# A two-helix minibinder against ribosomal protein uL13

Our target is the large ribosomal subunit protein uL13 of Lactiplantibacillus plantarum: MRTTYMAKPGEIDRKWYVVDATDVPLGRLSTVVASILRGKNKPTFTPNVDTGDNVIVINASKVALTGKKAERKIYYHHTAYAGGLKERTAGDFLAKEPTKLIETSVKGMLPHNSLGHKMGLKLHVYAGAEHTQQAQKPEVLDITNLI

Our starting design is this 70-residue minibinder: GDEDLEELEDLLDDLADYMIFLMIEIQMLEEEGGDEDTEAAIEILQILLEGVGEAMEAVFEAMDEEDEDH

Computed backbone of the complex, before any changes:
């Protein structure tokens, strides 16, 4: 009897990649990262098993929308209070929550089920250039060669 | 072809911009404080944010299909 290979969680060989977010448009960065987390192109891809790789994103605070948009586009919030207009740029948001933008964008592109949640656990986002995964011997990924 | 992929990329950019808007709104509401009306507004915005994520996933899958054609 020929058996179809089915990946088991303990048998999956998962690589570790480092991606530098500096000046990379958010959408392009997020699609590349999500593709790696999903593992769709791997030969052991099994739809009901997470076969993807781990991704480390560094310099998350420096991600680009379209060059200067982070510093120029103003988002307005109307409050119920007297005098109640507040304003914020994406740059102001990143100063307070420097990893949240990439985390939310990438995870939004993953399946919205328990499998997608497991894929999301393999994402590791760092605001600056340093990360804590050196023991994993991650490979630096040049995203200009992906897509 | 290339124009279709460009349209999908533009749509993804628009969805990402809307995502940022929602995230900033949530952040500002959290800073204002947590009465019952504010918490309800945040919950609604989080539901919208999840919907944007679903739309981004759909656009991402469509971009994959266009790349395979070219």
């Amino acid at each position: 009897m020929r058996t179809t290979y089915m990946a088991k969680p303990g048998e999956i060989d998962r690589k570790w990649y480092v991606v530098d977010a500096t000046d990379v448009p958010l959408g392009r960065l997020s699609t590349v990262v999500a593709s790696i987390l999903r593992g769709k192109n791997k030969p052991t891809f099994t739809p009901n098993v997470d076969t993807g790789d781990n991704v480390i994103v560094i310099n998350a605070s420096k991600v680009a929308l379209t060059g200067k948009k982070a510093e120029r586009k103003i988002y307005y919030h109307h409050t119920a209070y007297a005098g109640g207009l507040k304003e914020r740029t994406a740059g102001d948001f990143l100063a307070k929550e420097p990893t949240k933008l990439i985390e939310t964008s990438v995870k939004g592109m993953l399946p919205h089920n328990s499998l997608g949640h497991k894929m999301g656990l393999k994402l590791h986002v760092y605001a600056g250039a340093e990360h804590t995964q050196q023991a994993q011997k991650p490979e630096v990924l040049d995203i200009t060669n992906l897509i | 072809g290339d124009e279709d992929l460009e349209e999908l990329e533009d749509l993804l950019d628009d969805l990402a911009d809307y995502m940022i808007f929602l995230m900033i709104e949530i952040q500002m509401l959290e800073e204002e404080g947590g009465d019952e009306d504010t918490e309800a507004a945040i919950e609604i915005l989080q539901i919208l944010l999840e919907g944007v994520g679903e739309a981004m996933e759909a656009v991402f899958e469509a971009m994959d299909e266009e790349d395979e054609d070219h």

Every structure and binding effect you will meet here is a prediction, and none has been measured.

## The site

The binder's first helix lays Met19, Ile20, Met23 and Ile24 across a largely hydrophobic patch that includes the target's Tyr75, Phe93, Leu101 and Thr104. Its second helix puts Phe60 against the target's Thr31, Ala34, Ser35 and Arg38, and Glu57 beside the target's Met109 and His112. Lysines and arginines of the target border this surface.

Each step makes several replacements in the binder and is compared with the baseline, the best design so far.

## Along the two helices

We begin with isoleucine 20 to leucine, methionine 56 to histidine, glutamate 57 to aspartate and aspartate 67 to glutamate. There is reason to expect that these make binding far weaker. The variant has no reliable placement on the target. In the baseline, Ile20 sits against the target's Leu65, Tyr75 and Leu101, Met56 against its Ser105 and Met109, and Glu57 hydrogen-bonds to its His112. Even conservative replacements alter shape and reach, but we cannot single out a cause.

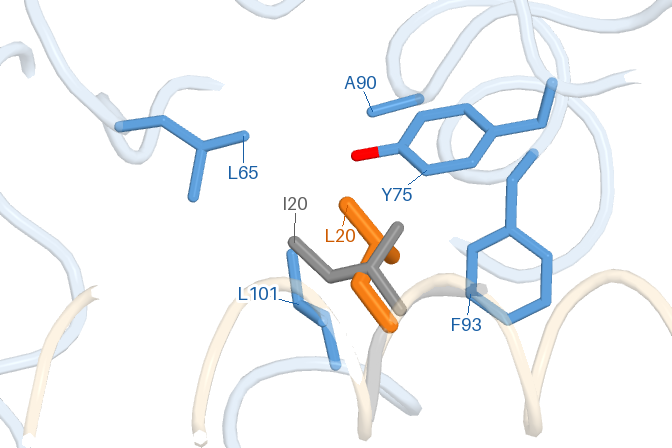
Isoleucine 20 to leucine, overlaid on the earlier pose near the target's Leu65, Tyr75 and Leu101, with the old side chain gray, the new one orange and target residues blue. Throughout, dashed lines are the polar contacts of just the one model drawn; the description keeps to bonds found in a majority of the models.

Next we look at phenylalanine 21 to aspartate with glutamine 27 to aspartate, and the predicted call is little change in binding. Asp21 keeps the contact with the target's Tyr75 and adds a salt bridge to its Lys73. Asp27, however, gives up glutamine's contacts with the target's Arg88 and Phe93, and the binder's Glu25 lets go of the target's His77. Gains and losses may cancel, and the baseline stays.

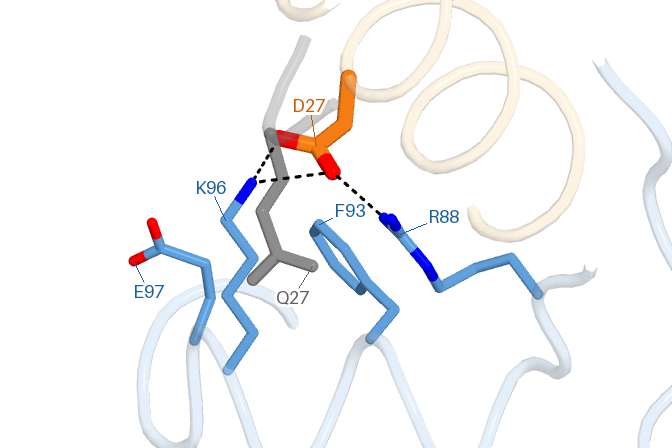
Glutamine 27 to aspartate, with the target's Arg88, Phe93 and Lys96.

Leucine 29 to asparagine with glutamate 57 to histidine: a worse binder, by prediction. The binder adopts a different pose. Asn29 only grazes the target's His77, where leucine rested, and His57 lies against the target's Ile147, away from Met109 and His112. This tells us little about histidine in the original position.

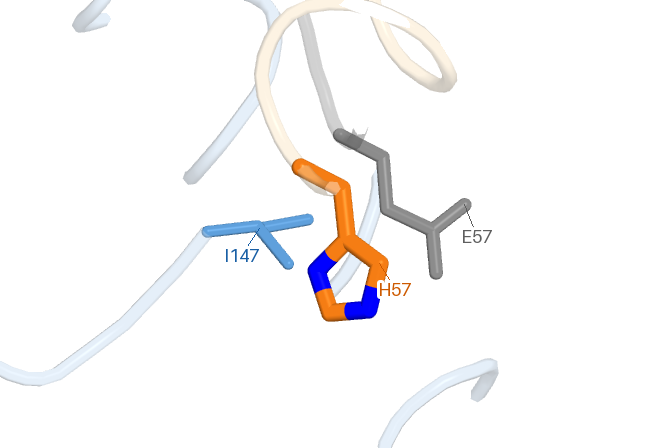
Glutamate 57 to histidine near the target's Ile147, with the old binder laid onto the new pose.

Now take glutamate 32 to histidine, glutamates 54 and 57 to proline, and aspartate 67 to isoleucine. Predicted affinity goes down, and no dependable pose emerges. Glu32 had hydrogen-bonded to the target's His77, while Glu54 and Glu57 both met its His112. Proline lacks the backbone hydrogen a helix needs, so it may distort the second helix here.

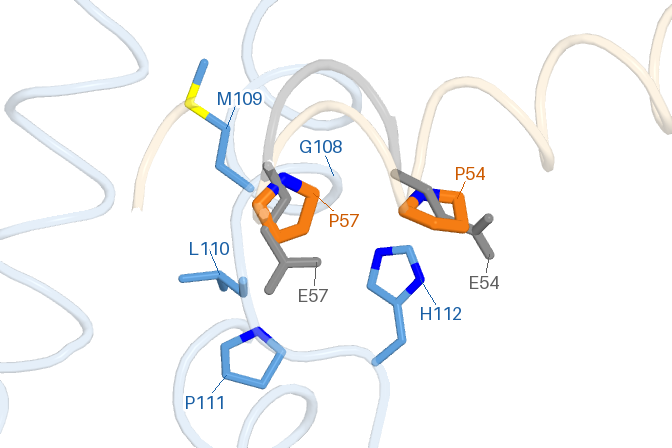
Glutamates 54 and 57 to proline, with the target's Gly108 through His112.

The mutant with glutamate 57 to isoleucine and aspartate 67 to tyrosine is classed as affinity-reducing in the prediction. Its placement is uncertain. Asp67 had no lasting contact, so suspicion falls on position 57, where isoleucine cannot supply the hydrogen bond to the target's His112.

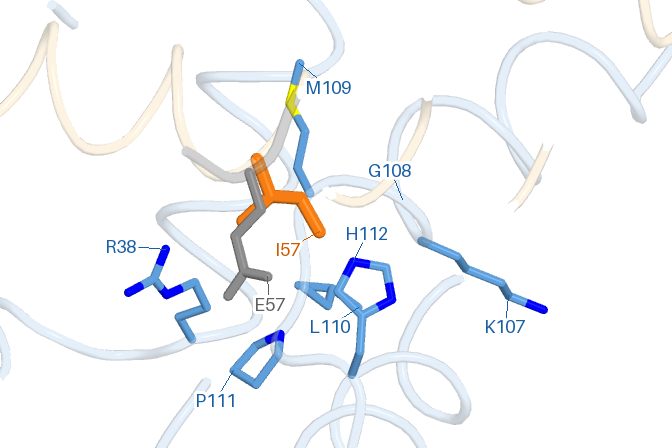
Glutamate 57 to isoleucine, overlaid on the earlier pose beside the target's Met109 and His112.

With glutamate 50 to tyrosine and glycine 53 to asparagine, there is reason to expect binding that is neither stronger nor weaker. Tyr50, like the glutamate, just brushes the target's His112. Asn53 reaches the target's Gly108 and a few contacts appear elsewhere, but the binder's Leu49 leaves the target's Thr104. This edge seems tolerant, and we keep the baseline.

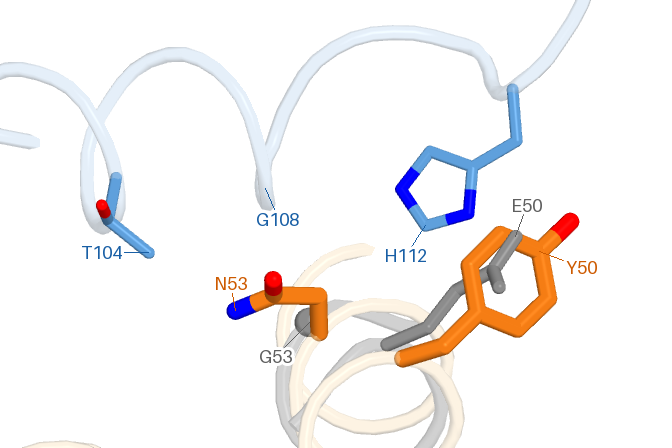
Glycine 53 to asparagine and glutamate 50 to tyrosine, with the target's Thr104, Gly108 and His112.

For aspartate 17 to lysine with glutamate 57 to glutamine, the predicted call is reduced binding. The complex cannot be modelled with confidence. Asp17 had paired with the target's Lys73 and hydrogen-bonded to its Tyr75, so lysine may turn attraction into repulsion. Glutamine also removes the charge beside the target's His112.

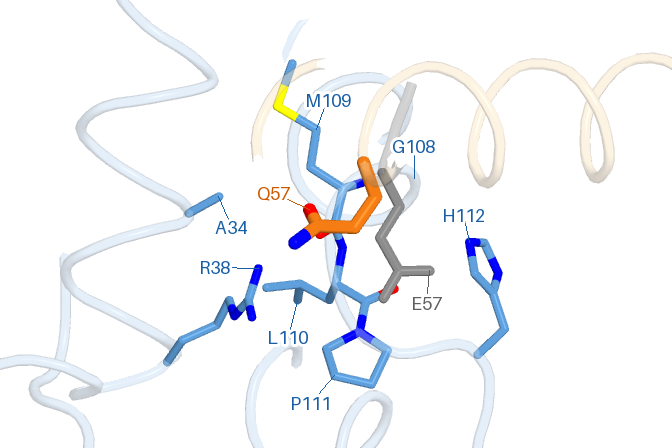
Glutamate 57 to glutamine, overlaid on the earlier pose near the target's Arg38, Met109 and His112.

## The flank around the target's Arg28 and Lys40

Glutamate 9 to arginine, leucine 12 to methionine, glycine 34 to proline and aspartate 64 to methionine: a better binder, by prediction. Arg9 newly lies against the target's Arg28, despite their like charges. Met12 keeps leucine's contact with the target's Met109 but not with Gly27, and Met64 settles on the target's Lys40, which aspartate scarcely reached. Pro34 has no steady contact, though it may stiffen the binder's loop. The binder's Glu57 also gains a backbone hydrogen bond with the target's Gly108. We cannot divide the credit, and all four replacements enter the new baseline.

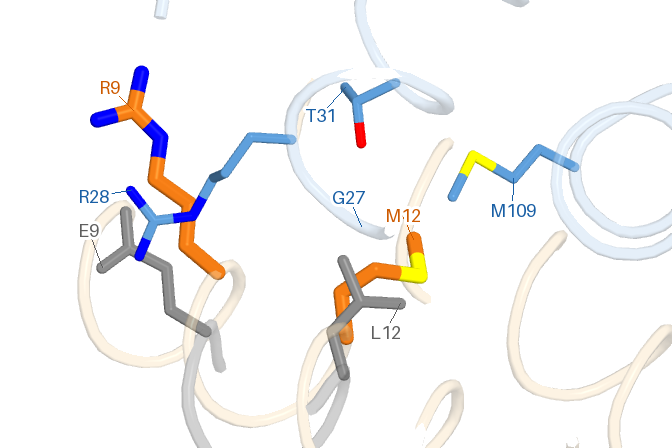
Leucine 12 to methionine and glutamate 9 to arginine, with the target's Gly27, Arg28 and Met109.

Now come aspartate 13 to asparagine, aspartate 17 to phenylalanine, glutamate 31 to phenylalanine and glutamate 50 to aspartate. Predicted affinity falls. The pose changes, taking Asn13 and Phe17 toward the target's Asn41 and leaving Phe31 without a partner. Asp13 had formed a salt bridge with the target's Arg28, and Glu31 with its Arg88 and Lys96. Those pairings plausibly help hold the helix in register.

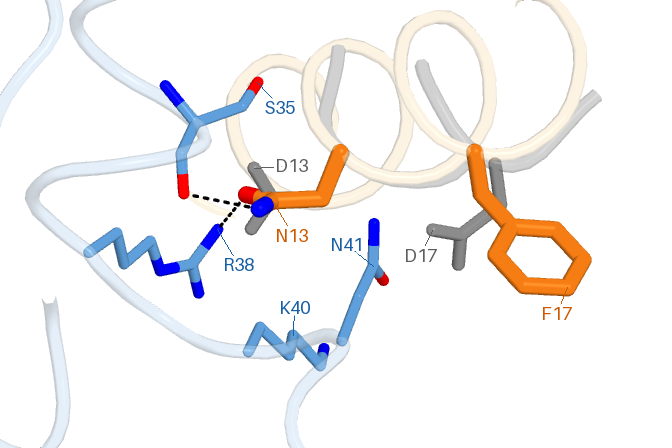
Aspartate 13 to asparagine and aspartate 17 to phenylalanine, with the old binder laid onto the new pose by the target's Ser35, Arg38, Lys40 and Asn41.

The mutant combining aspartate 17 to tyrosine, glutamate 54 to histidine, methionine 56 to histidine and phenylalanine 60 to asparagine is predicted to be strongly affinity-reducing. No trustworthy pose is found. Asp17 and Glu54 had been marginal contacts, whereas Met56 met the target's Ser105 and Met109, and Phe60 spanned its Thr31, Ala34, Ser35, Arg38 and Met109. Losing that broad ring is a likely contributor.

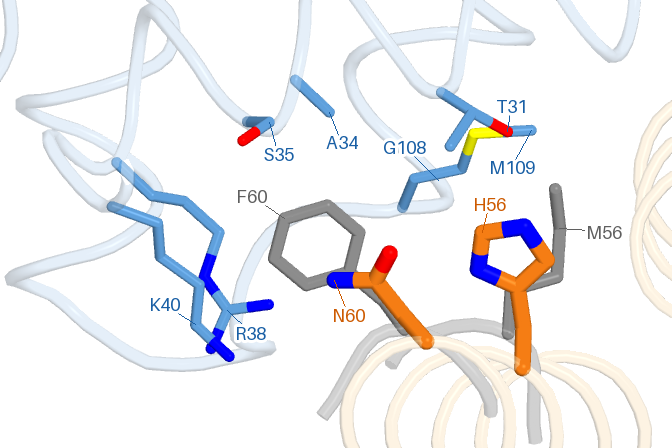
Phenylalanine 60 to asparagine and methionine 56 to histidine, with the target's Thr31, Ala34, Ser35, Arg38 and Met109.

Given glutamate 6 to lysine and leucine 29 to methionine, there is reason to expect weaker binding. Met29 still touches the target's His77, as leucine did, but Lys6 loses the salt bridge to the target's Arg28. The charge reversal is the more visible suspect, although it is not tested alone.

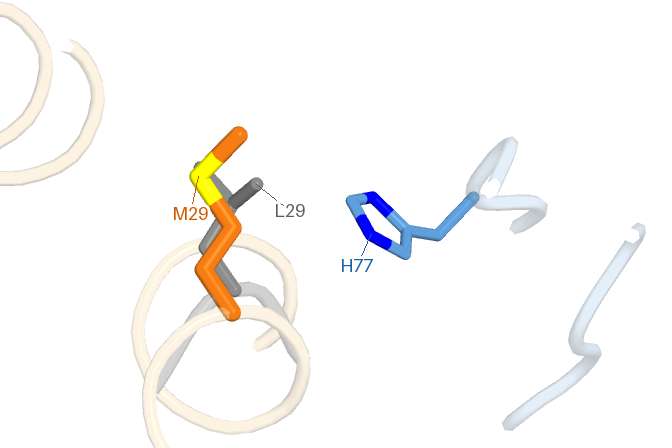
Leucine 29 to methionine beside the target's His77.

## The target's Gly108 to His112

We turn to glutamate 54 to arginine with methionine 56 to glutamine, where the predicted call is enhanced binding. Arg54 lies against the target's His112, which glutamate hardly touched, perhaps helped by its length and flat tip. Gln56 makes lighter contact with the target's Ser105 and Met109 than methionine did, while the binder's Met19 gains the target's Leu101. The contacts explain the gain only partly. Both replacements are carried forward.

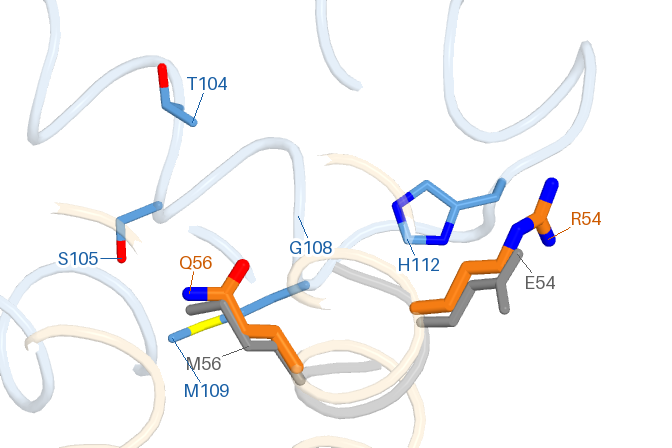
Methionine 56 to glutamine and glutamate 54 to arginine, with the target's Ser105, Met109 and His112.

Phenylalanine 21 to aspartate with glutamate 57 to histidine: a better binder, as modelled. Asp21 forms a salt bridge with the target's Lys73 and a hydrogen bond with its Tyr75, where phenylalanine offered only packing. His57 trades glutamate's hydrogen bond to the target's His112 for bonds to the backbone of Met109 and Leu110, and nestles along that loop. Histidine can donate to backbone carbonyls, which a carboxylate cannot. Both replacements appeared earlier without a predicted gain, so context evidently matters. This pair joins the baseline.

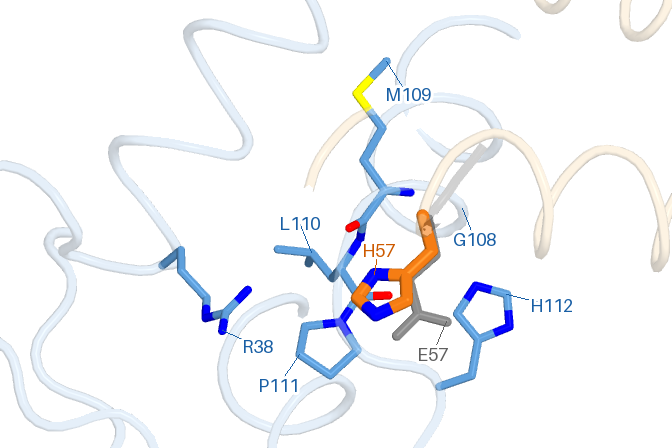
Glutamate 57 to histidine, with the target's Gly108 through His112.

The next step is glutamate 6 to glutamine, leucine 29 to asparagine, glutamine 56 to arginine and glutamate 61 to asparagine. Predicted affinity drops sharply, with no settled pose. The acids that paired with the target's Arg28 and Arg38 are gone, as is the leucine on its His77. Together with the added arginine, this may leave the binder poorly matched to a basic surface.

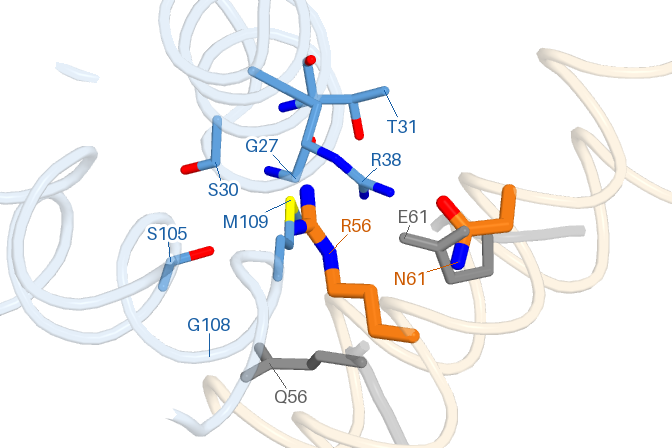
Glutamine 56 to arginine and glutamate 61 to asparagine, overlaid on the earlier pose near the target's Thr31, Arg38 and Met109.

The mutant with aspartate 10 to arginine, isoleucine 20 to tyrosine, isoleucine 24 to histidine and histidine 57 to methionine is classed, by prediction, as strongly affinity-reducing. We have no credible pose to inspect. Ile20 had fitted against the target's Leu26 and Leu101, and Ile24 against its Tyr75, Ala90 and Phe93, so polar rings may suit those spaces badly. Methionine also lacks histidine's side-chain hydrogen bonding to the target's loop.

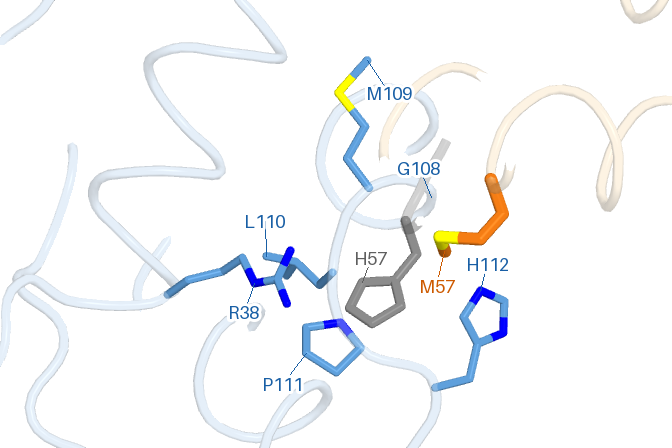
Histidine 57 to methionine, with the target's Arg38 and Gly108 through His112.

## The rim and the Thr31 patch of the target

For glutamine 27 to aspartate with aspartate 37 to glutamate, there is reason to expect about the same binding. This time Asp27 forms salt bridges with the target's Arg88 and Lys96, in place of glutamine's hydrogen bond to Arg88, while position 37 stays out of contact. Exposed salt bridges may barely repay the water they displace. The baseline stands.

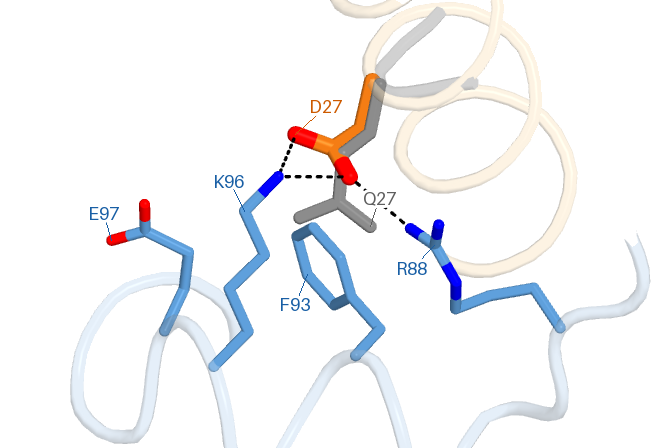
Glutamine 27 to aspartate, with the target's Arg88, Phe93 and Lys96.

Then we look at leucine 29 to asparagine with isoleucine 44 to glutamate, and the predicted call is greatly reduced binding. The binder finds no well-defined position. Leu29 had rested on the target's His77, while Ile44 had no steady target contact. Two hydrophobic side chains become polar, which could unsettle the binder's own fold as well as the interface.

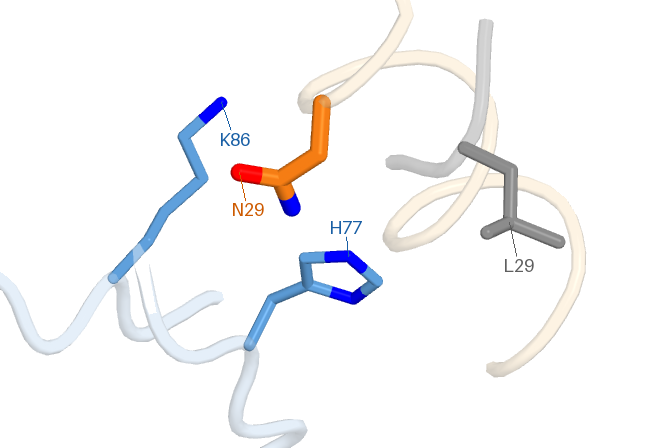
Leucine 29 to asparagine, overlaid on the earlier pose by the target's His77 and Lys86.

Glutamine 27 to asparagine, glutamate 31 to histidine, glutamine 56 to asparagine and phenylalanine 60 to leucine: a far worse binder, by prediction. Asn27 loses the hydrogen bond to the target's Arg88. His31 exchanges salt bridges with the target's Lys86, Arg88 and Lys96 for a hydrogen bond to Lys96. Asn56 meets the target's Met109, but Leu60 retains only Thr31 from phenylalanine's patch. Both helices appear to lose grip.

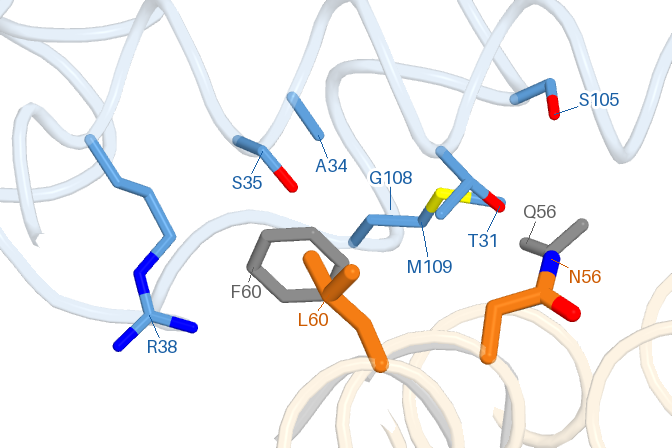
Phenylalanine 60 to leucine and glutamine 56 to asparagine, with the target's Thr31, Ala34, Ser35 and Met109.

With glutamine 56 to tryptophan and methionine 64 to tryptophan, predicted affinity goes down steeply. Trp56 reaches the target's Thr31 and Met109, and Trp64 keeps its Lys40 while trading Arg38 for Asn41. But the pose shifts, and the binder's Glu6, Met12 and Met19 lose the target's Arg28, Met109 and Leu101, respectively. The bulky rings seem to gain local contact at the first helix's expense.

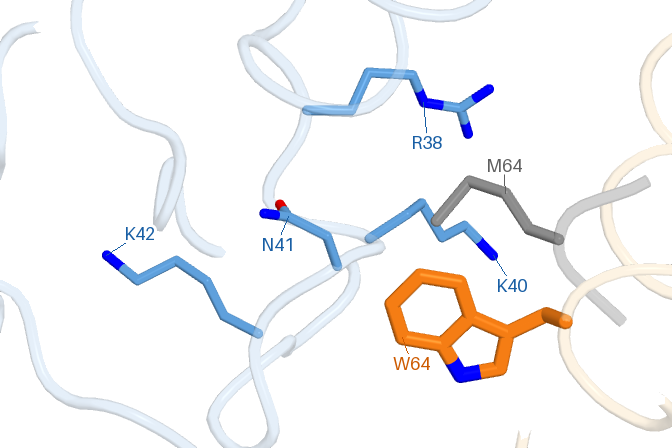
Methionine 64 to tryptophan, with the target's Arg38, Lys40 and Asn41.

## What this target wants

The best design carries Arg9, Met12, Asp21, Pro34, Arg54, Gln56, His57 and Met64. It is predicted to bind far better than the start, with a confidently modelled interface.

Its sequence is: GDEDLEELRDLMDDLADYMIDLMIEIQMLEEEGPDEDTEAAIEILQILLEGVGRAQHAVFEAMMEEDEDH

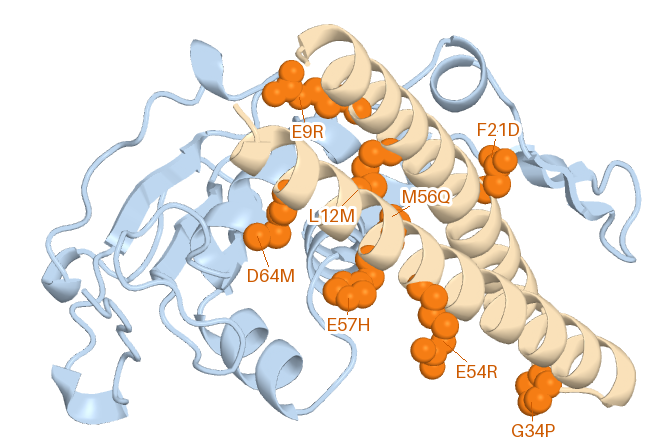
The final complex, with the target pale blue, the binder pale orange and side chains that differ from the start as orange spheres.

Since replacements always came in groups, any rule for a single position is an inference. The predictions favor a hydrophobic face, built from the binder's Met19, Ile20, Met23 and Ile24, over the target's Tyr75, Phe93 and Leu101. They favor keeping leucine at binder position 29 by the target's His77, and a broad aromatic ring at 60 over its Thr31, Ala34 and Ser35.

Around that face, they favor acids at binder positions 6 and 13 for the target's Arg28, at 21 for its Lys73, at 31 for its Lys86, Arg88 and Lys96, and at 61 for its Arg38. Along the target's Gly108 to His112, the favored combination is the binder's Arg54, Gln56 and hydrogen-bonding His57, with a flexible Met64 farther on against the target's Lys40.

They disfavor stripping those acids, putting polar rings at binder positions 20 and 24, shrinking Phe60, placing prolines in the second helix, and crowding positions 56 and 64 with tryptophan.